# Varying a nanobody against a cyanobacterial HicB antitoxin

The surface this nanobody covers pairs an exposed strand edge with a helix that is acidic at one end and hydrophobic toward the other. It belongs to a HicB family antitoxin from a type II toxin-antitoxin system of Cyanophyceae.

Target sequence: MAQSKEVQGQSLEYYLSLKYPMSLYPEEDGGYTVIIPDLPGCLAQGDTLEEALENINEARELWIETVYRGNKKTIPSPSKRNSKVSSDS

Starting nanobody: QVQLQESGGGLVQAGGSLRLSCTTSGRPASSYDVSWFRQAPGEEREFVGAISRRGGSTDYADSVKGRFTISRDNAKNTFYLQMNSLKTEDTAVYYCAAESMIYVGEGEPFVYWGQGTQVTVSS

This is the structural model for those sequences.
Amino acid sequence: MAQSKEVQGQSLEYYLSLKYPMSLYPEEDGGYTVIIPDLPGCLAQGDTLEEALENINEARELWIETVYRGNKKTIPSPSKRNSKVSSDS
Amino acid sequence: QVQLQESGGGLVQAGGSLRLSCTTSGRPASSYDVSWFRQAPGEEREFVGAISRRGGSTDYADSVKGRFTISRDNAKNTFYLQMNSLKTEDTAVYYCAAESMIYVGEGEPFVYWGQGTQVTVSS
């Protein structure tokens, strides 16, 4: 009988290479919050936009590594951009 | 990836001093609130002190106030724990921990931990 099987179908490097859309929220105090909606609970903050973007990239890597090594659930695929926005340009 | 590496531990006589270092890699040290913890054999890990990411605020456990000082050197990506007037009760493994401004599904900020450095204070 199989004991367990890999939940993910690709390497960790593959998943770390995926490009996820992000939501950016300027805050009233001058800081920023960035969220990756495809990765539930993955968000980061920074005092500057540059800090927030660096922090969300770190959050993405940690989220993916944790789920990958946990081997219990799949890593969501990135949502695709709404093509209507591109075609209207 | 962020990695933390403690160093500077060793054997020292009571009343002596040591300076521990915690070097970050991967991201600038300025990105983190850093705390020091310690754990003696058979005991729970205990808070020692912390320094905010902007370097303005420090906080210390009552047992170390006035003896220990936390500082940072952002150019070297290093945090320091200066330990003076050491007592045998200070014998423990000392850990640095870096609290980020990121969240990975737990509702609390993610914390990076070092592997620890041994401090032994002999009488």

Nothing here is measured: the structures and binding effects are a prediction model's guesses, presumably sensible ones.

The binder's CDR3 loop runs along target strand residues L43 to Q45 and leans against the helix, while arginines from CDR1 and CDR2 reach target acids D47, E51, E54 and E58. Each design mutates the incumbent, the best so far, and its mutations carry forward only if it takes over. Mutated residues are always the binder's, and the partners they contact are the target's.

## I102L/Y103Q

I102 nestles among A44, N55, E58, A59 and L62, while Y103 lies against L43, pairing backbones with it. Can leucine and glutamine substitute?

Predicted binding is far weaker, with no reliable pose. Losing the aromatic ring may matter, though the two mutations cannot be separated.

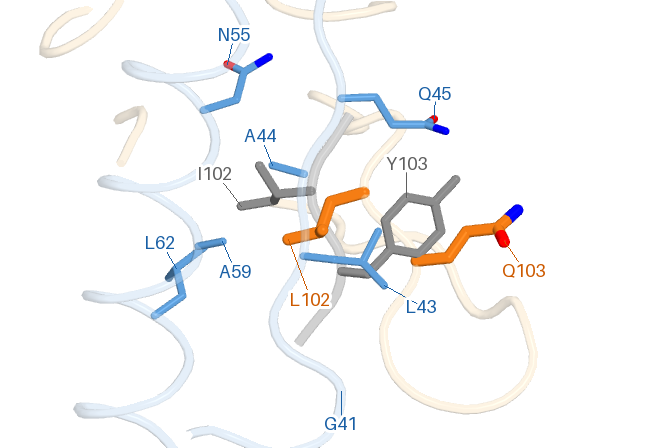
I102L/Y103Q overlaid on the earlier pose near target L43, A44 and L62, with old side chains gray, new ones orange and target residues blue. Throughout, dashed lines are the polar contacts of just the one model drawn; the text goes by what most predictions agree on, which may be fewer bonds.

## Y32L/Y103H

Y32 only grazes E58, and Y103 rests on L43. What about leucine and a smaller ring?

Predicted affinity drops sharply, and the binder's placement becomes uncertain. Histidine may cover L43 less well than tyrosine.

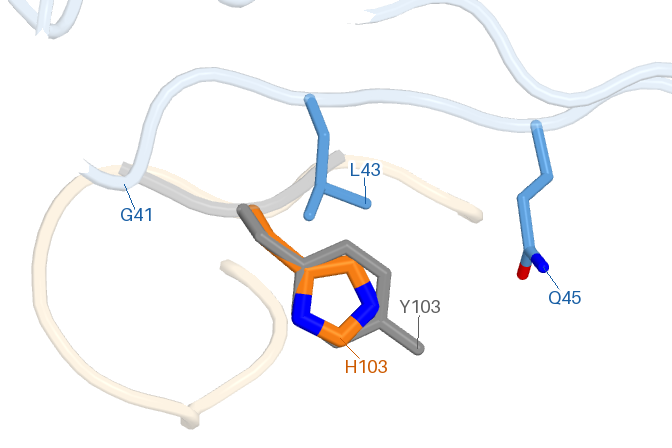
Y103H beside target G41, L43 and Q45.

## G105F/E106D

G105 makes a backbone hydrogen bond to G41, while E106 has no lasting partner. What follows from adding a ring and shortening the acid?

Predicted binding is stronger, making this the incumbent. F105 keeps the backbone bond and settles against W63, T66 and V67. D106 stays unengaged, so burying that largely hydrophobic patch is the likelier explanation.

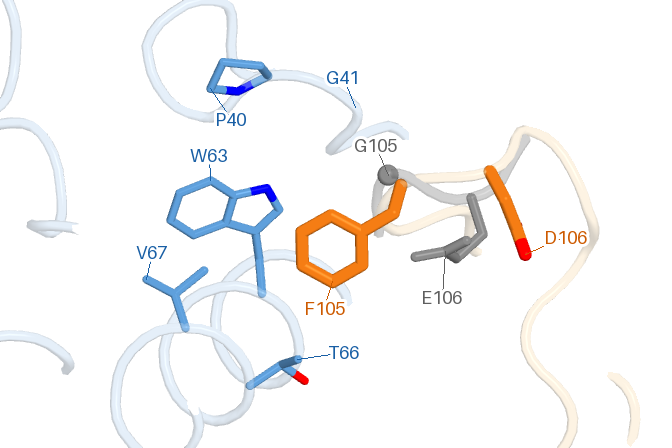
G105F/E106D with target G41, W63, T66 and V67.

## M101I/I102D

M101 pairs backbones with Q45 and lies over Q45 and G46; I102 touches N55, E58 and A59. Do isoleucine and aspartate fit?

Modelled affinity is much lower, and no convincing complex forms. Aspartate would put negative charge near target E58, a plausible source of repulsion.

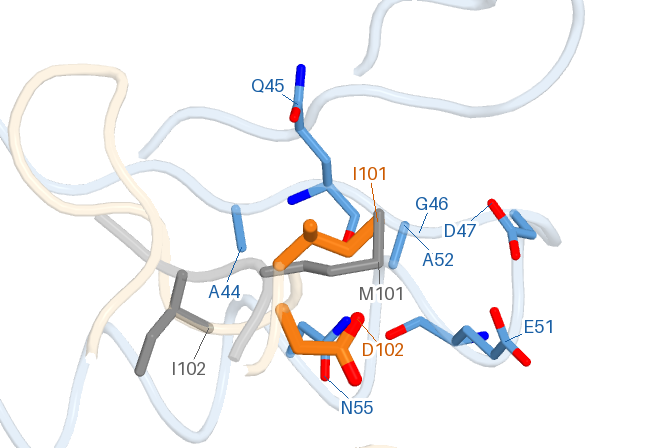
M101I/I102D overlaid on the earlier pose near target Q45, G46 and N55.

## R27K/I102H

R27 touches E54, hydrogen-bonds to N55 and forms a salt bridge with E58; I102 meets N55, E58 and A59. How do lysine and histidine fare?

They weaken predicted binding greatly, leaving the pose unresolved. A rigid ring may fit poorly between strand and helix.

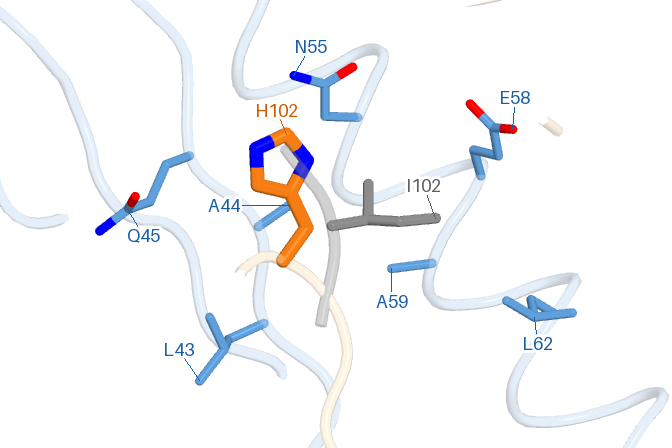
I102H among target N55, E58 and A59.

## F105R/Y112F

F105 covers W63, T66 and V67, and Y112 hydrogen-bonds to E58. What if one gains a charge and the other loses its hydroxyl?

Expected affinity falls steeply, without a dependable pose. Arginine probably suits the hydrophobic patch badly, and phenylalanine cannot make tyrosine's side-chain hydrogen bond.

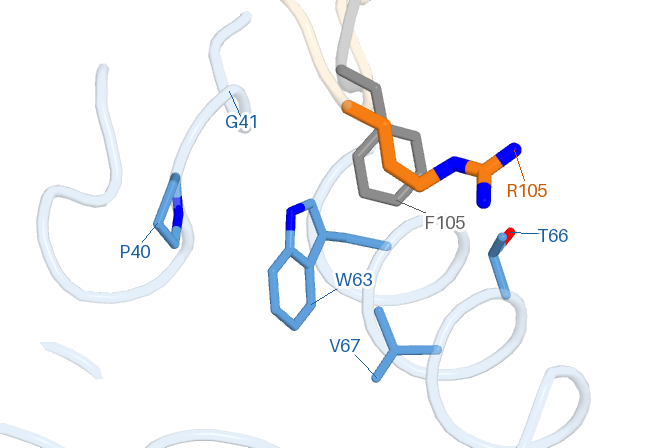
F105R near target W63, T66 and V67.

## Y103H/V104T

Y103 contacts L43 and Q45, while V104 sits against A59, L62 and W63. Can both be more polar?

Predicted binding is far weaker, and no trustworthy arrangement emerges. Threonine resembles valine in shape, but burying its hydroxyl could add to the cost of losing tyrosine.

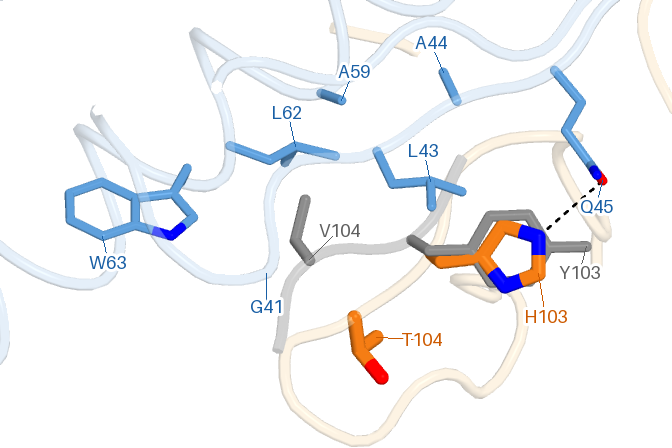
Y103H/V104T with target L43, Q45, L62 and W63.

## I102L/F105L

I102 touches N55, E58 and A59; F105 covers W63, T66 and V67. What do two leucines do?

Predicted affinity is essentially unchanged, so the incumbent stays. L102 keeps the same partners, and L105 still reaches W63 and T66. This tolerance suggests that Y103Q was the bigger problem in the first design.

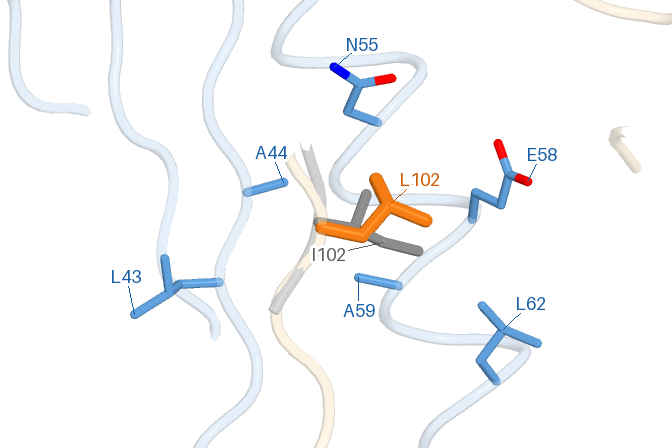
I102L beside target N55, E58 and A59.

## Y32W/I102P

Y32 brushes E58, and I102 leans on the target helix. Is there room for tryptophan and proline?

Computed binding weakens drastically, with no settled pose. Proline may distort the CDR3 backbone where it follows the target strand.

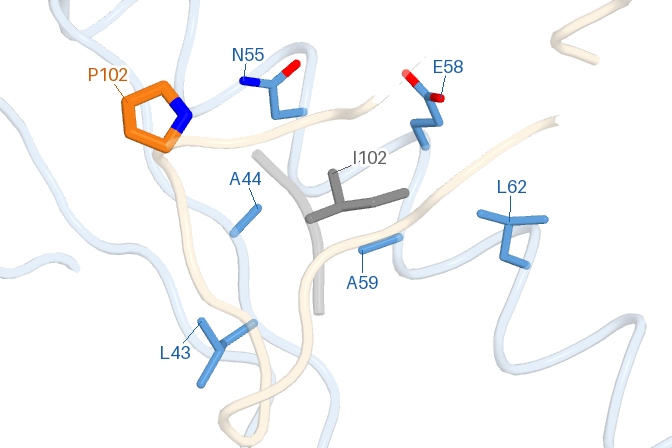
I102P overlaid on the earlier pose near target A44, N55 and A59.

## M101R/F105L

M101 lies along Q45 and G46, and F105 occupies the W63 patch. How do arginine and leucine compare?

Predicted affinity rises, and this design becomes the incumbent. R101 preserves the strand contacts and adds salt bridges to D47 and E51, although binder R53 lets go of D47. L105 covers W63, T66 and V67, and the backbone of binder V104 gains hydrogen bonds to C42 and W63. Charge pairing plausibly helps, but neither mutation is tested alone.

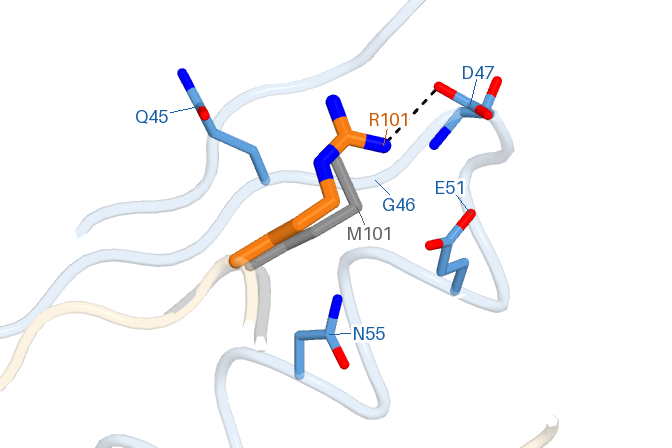
M101R with target Q45, D47 and E51.

## R101L/L105G

R101 bridges to D47 and E51, while L105 rests on W63, T66 and V67. What happens with leucine and glycine?

Predicted binding is weaker. L101 and G105 make backbone bonds to Q45 and G41, but the old side chains' salt bridges and hydrophobic cover disappear, which probably explains the decline.

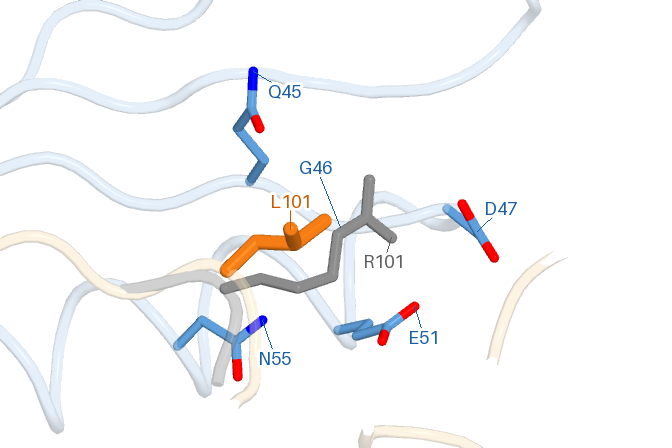
R101L near target Q45, D47 and E51.

## R27Y/F110M

R27 bonds to N55 and E58, and F110 touches L62. Can tyrosine and methionine do those jobs?

Modelled affinity is lower. Y27 lies against E58 without a charge to pair with it, and M110 finds no consistent partner. Either loss could be responsible.

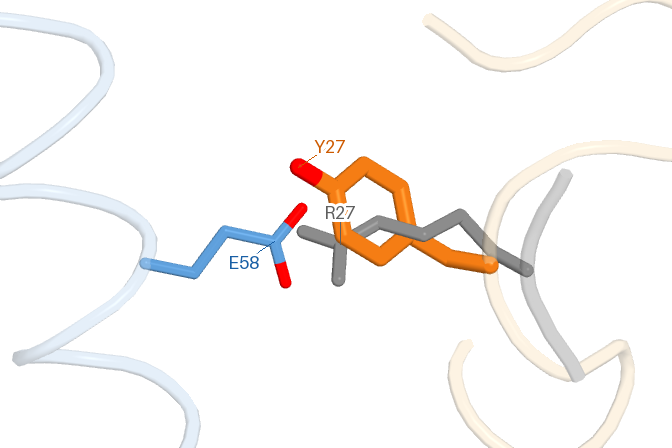
R27Y beside target E58, with the old binder overlaid on the new pose.

## I102F/F110L

I102 sits among A44, N55, E58 and A59, with F110 on L62. What if aromatic and aliphatic trade places?

The result is much weaker predicted binding and an uncertain pose. Phenylalanine may be too bulky for position 102.

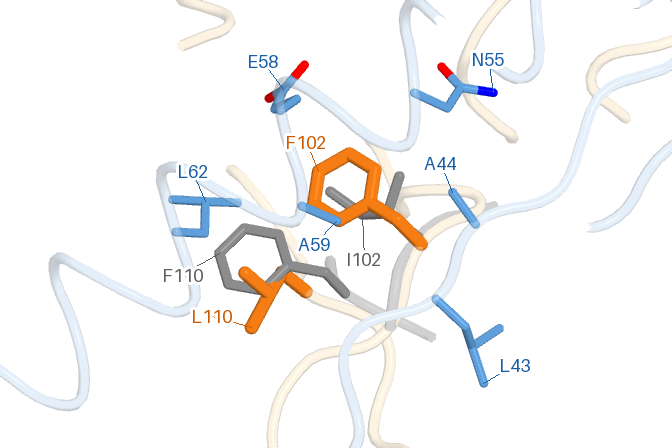
I102F/F110L with target A44, N55, A59 and L62.

## R27K/L105R

R27 engages N55 and E58, and L105 covers the W63 patch. Will lysine and arginine serve?

Predicted affinity goes down. K27 retains both interactions, whereas R105 leaves the patch and merely skims G41, pointing to position 105 as the likelier cause.

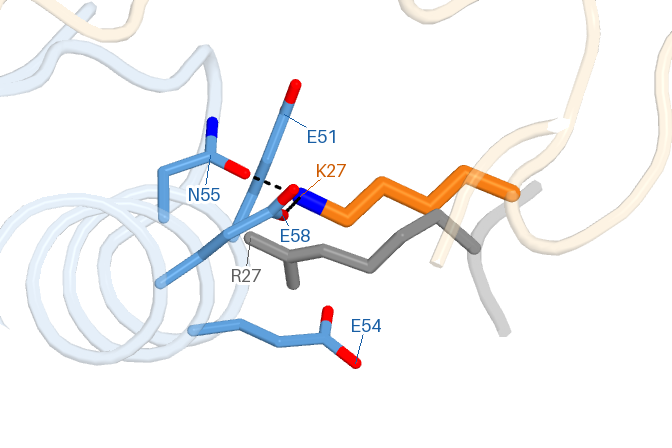
R27K near target N55 and E58.

## S31Y/Y103K

S31 has no regular contact, and Y103 lies on L43. What comes of adding one tyrosine and replacing another?

Binding is predicted to be far weaker. Y31 reaches L62 and K103 still holds L43, but the binder shifts, and its R27 loses N55 and E58. The local contacts alone do not explain so large a drop.

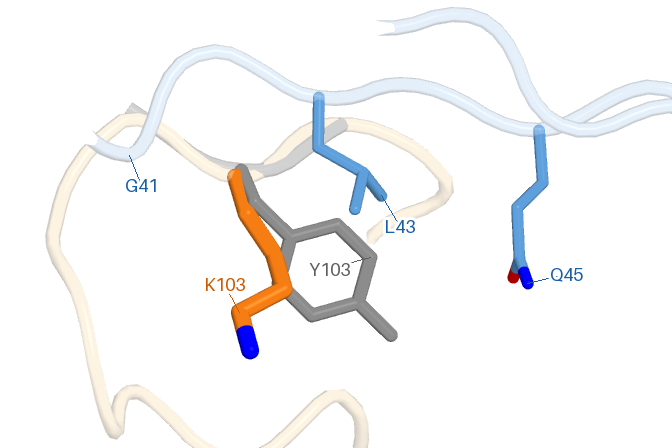
Y103K beside target G41, L43 and Q45.

## V104P/L105P

V104 touches L62 and W63 and bonds through its backbone to C42 and W63; L105 covers the adjoining patch. Can the loop take two prolines?

Computed affinity plunges. The pose moves, and although P105 stays on the patch, P104 hardly reaches the target. Proline's missing amide hydrogen and restricted geometry probably disrupt the backbone bonding.

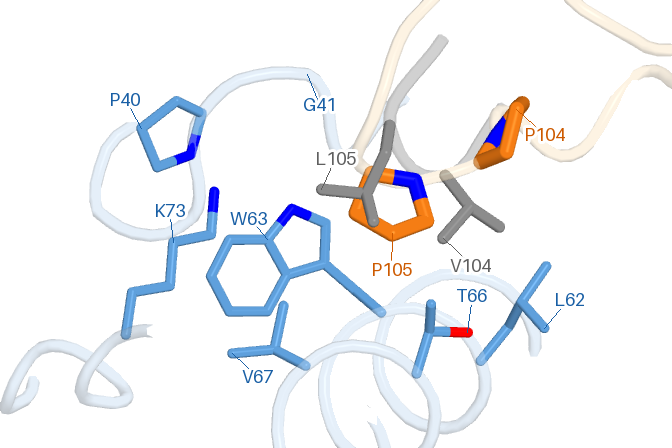
V104P/L105P with target G41, L62, W63 and V67.

## I102Q/F110L

I102 contacts A44, N55, E58 and A59, and F110 leans on L62. How about glutamine and leucine?

Predicted binding strengthens, giving a new incumbent. Q102 hydrogen-bonds to E58 and the backbone of N55, while L110 keeps L62. Binder S31 gains a bond to E51, and binder Y112 releases E58. A flexible, neutral amide may suit the polar rim of this site, though the pair shares the credit.

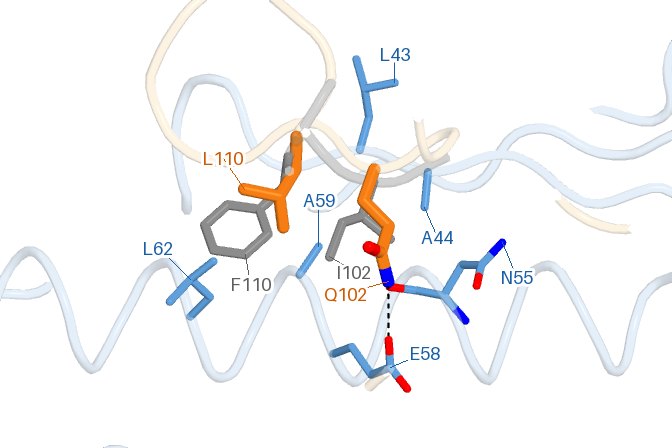
I102Q/F110L among target N55, E58 and L62.

## Y103V/V104Y

Y103 rests on L43, and V104 against L62 and W63. Can these neighbors swap?

Predicted affinity is far lower, with no credible pose. Adjacent strand residues point in opposite directions, so the swap likely crowds the helix with tyrosine while uncovering L43.

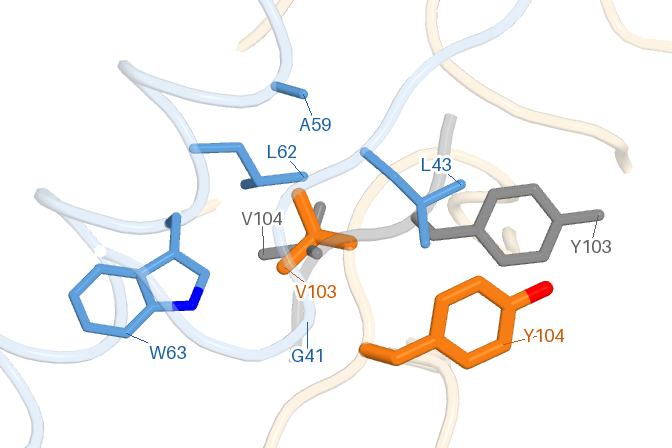
Y103V/V104Y with target L43, L62 and W63.

## What this target wants

The best design is the I102Q/F110L incumbent, which carries M101R/I102Q/G105L/E106D/F110L relative to the start. Its predicted binding is far stronger than the starting nanobody's, with moderate confidence in the modelled interface.

Final sequence: QVQLQESGGGLVQAGGSLRLSCTTSGRPASSYDVSWFRQAPGEEREFVGAISRRGGSTDYADSVKGRFTISRDNAKNTFYLQMNSLKTEDTAVYYCAAESRQYVLDGEPLVYWGQGTQVTVSS

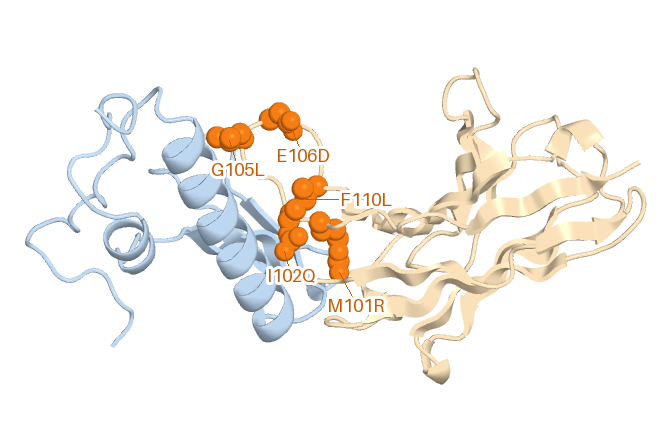
The final complex, with the target pale blue, the binder pale orange and side chains that differ from the start as orange spheres.

The predictions favor a CDR3 whose positions 101, 103 and 104 pair backbones with target Q45, L43 and C42. Along that stretch they prefer arginine at 101 for target D47 and E51, glutamine or a medium aliphatic residue at 102, and leucine or phenylalanine at 105 for the W63 patch. Binder Y103 and V104 look worth keeping, since every design that changes either has much lower predicted affinity. Around this core, the models favor positive charge at binder 27, 53 and 54 facing the target's acids, and leucine or phenylalanine at 110 against target L62.

Because the mutations come in pairs, the warnings are inferences. The predictions argue against rings or negative charge at 102, arginine or glycine at 105, and proline in the stretch that follows the target strand.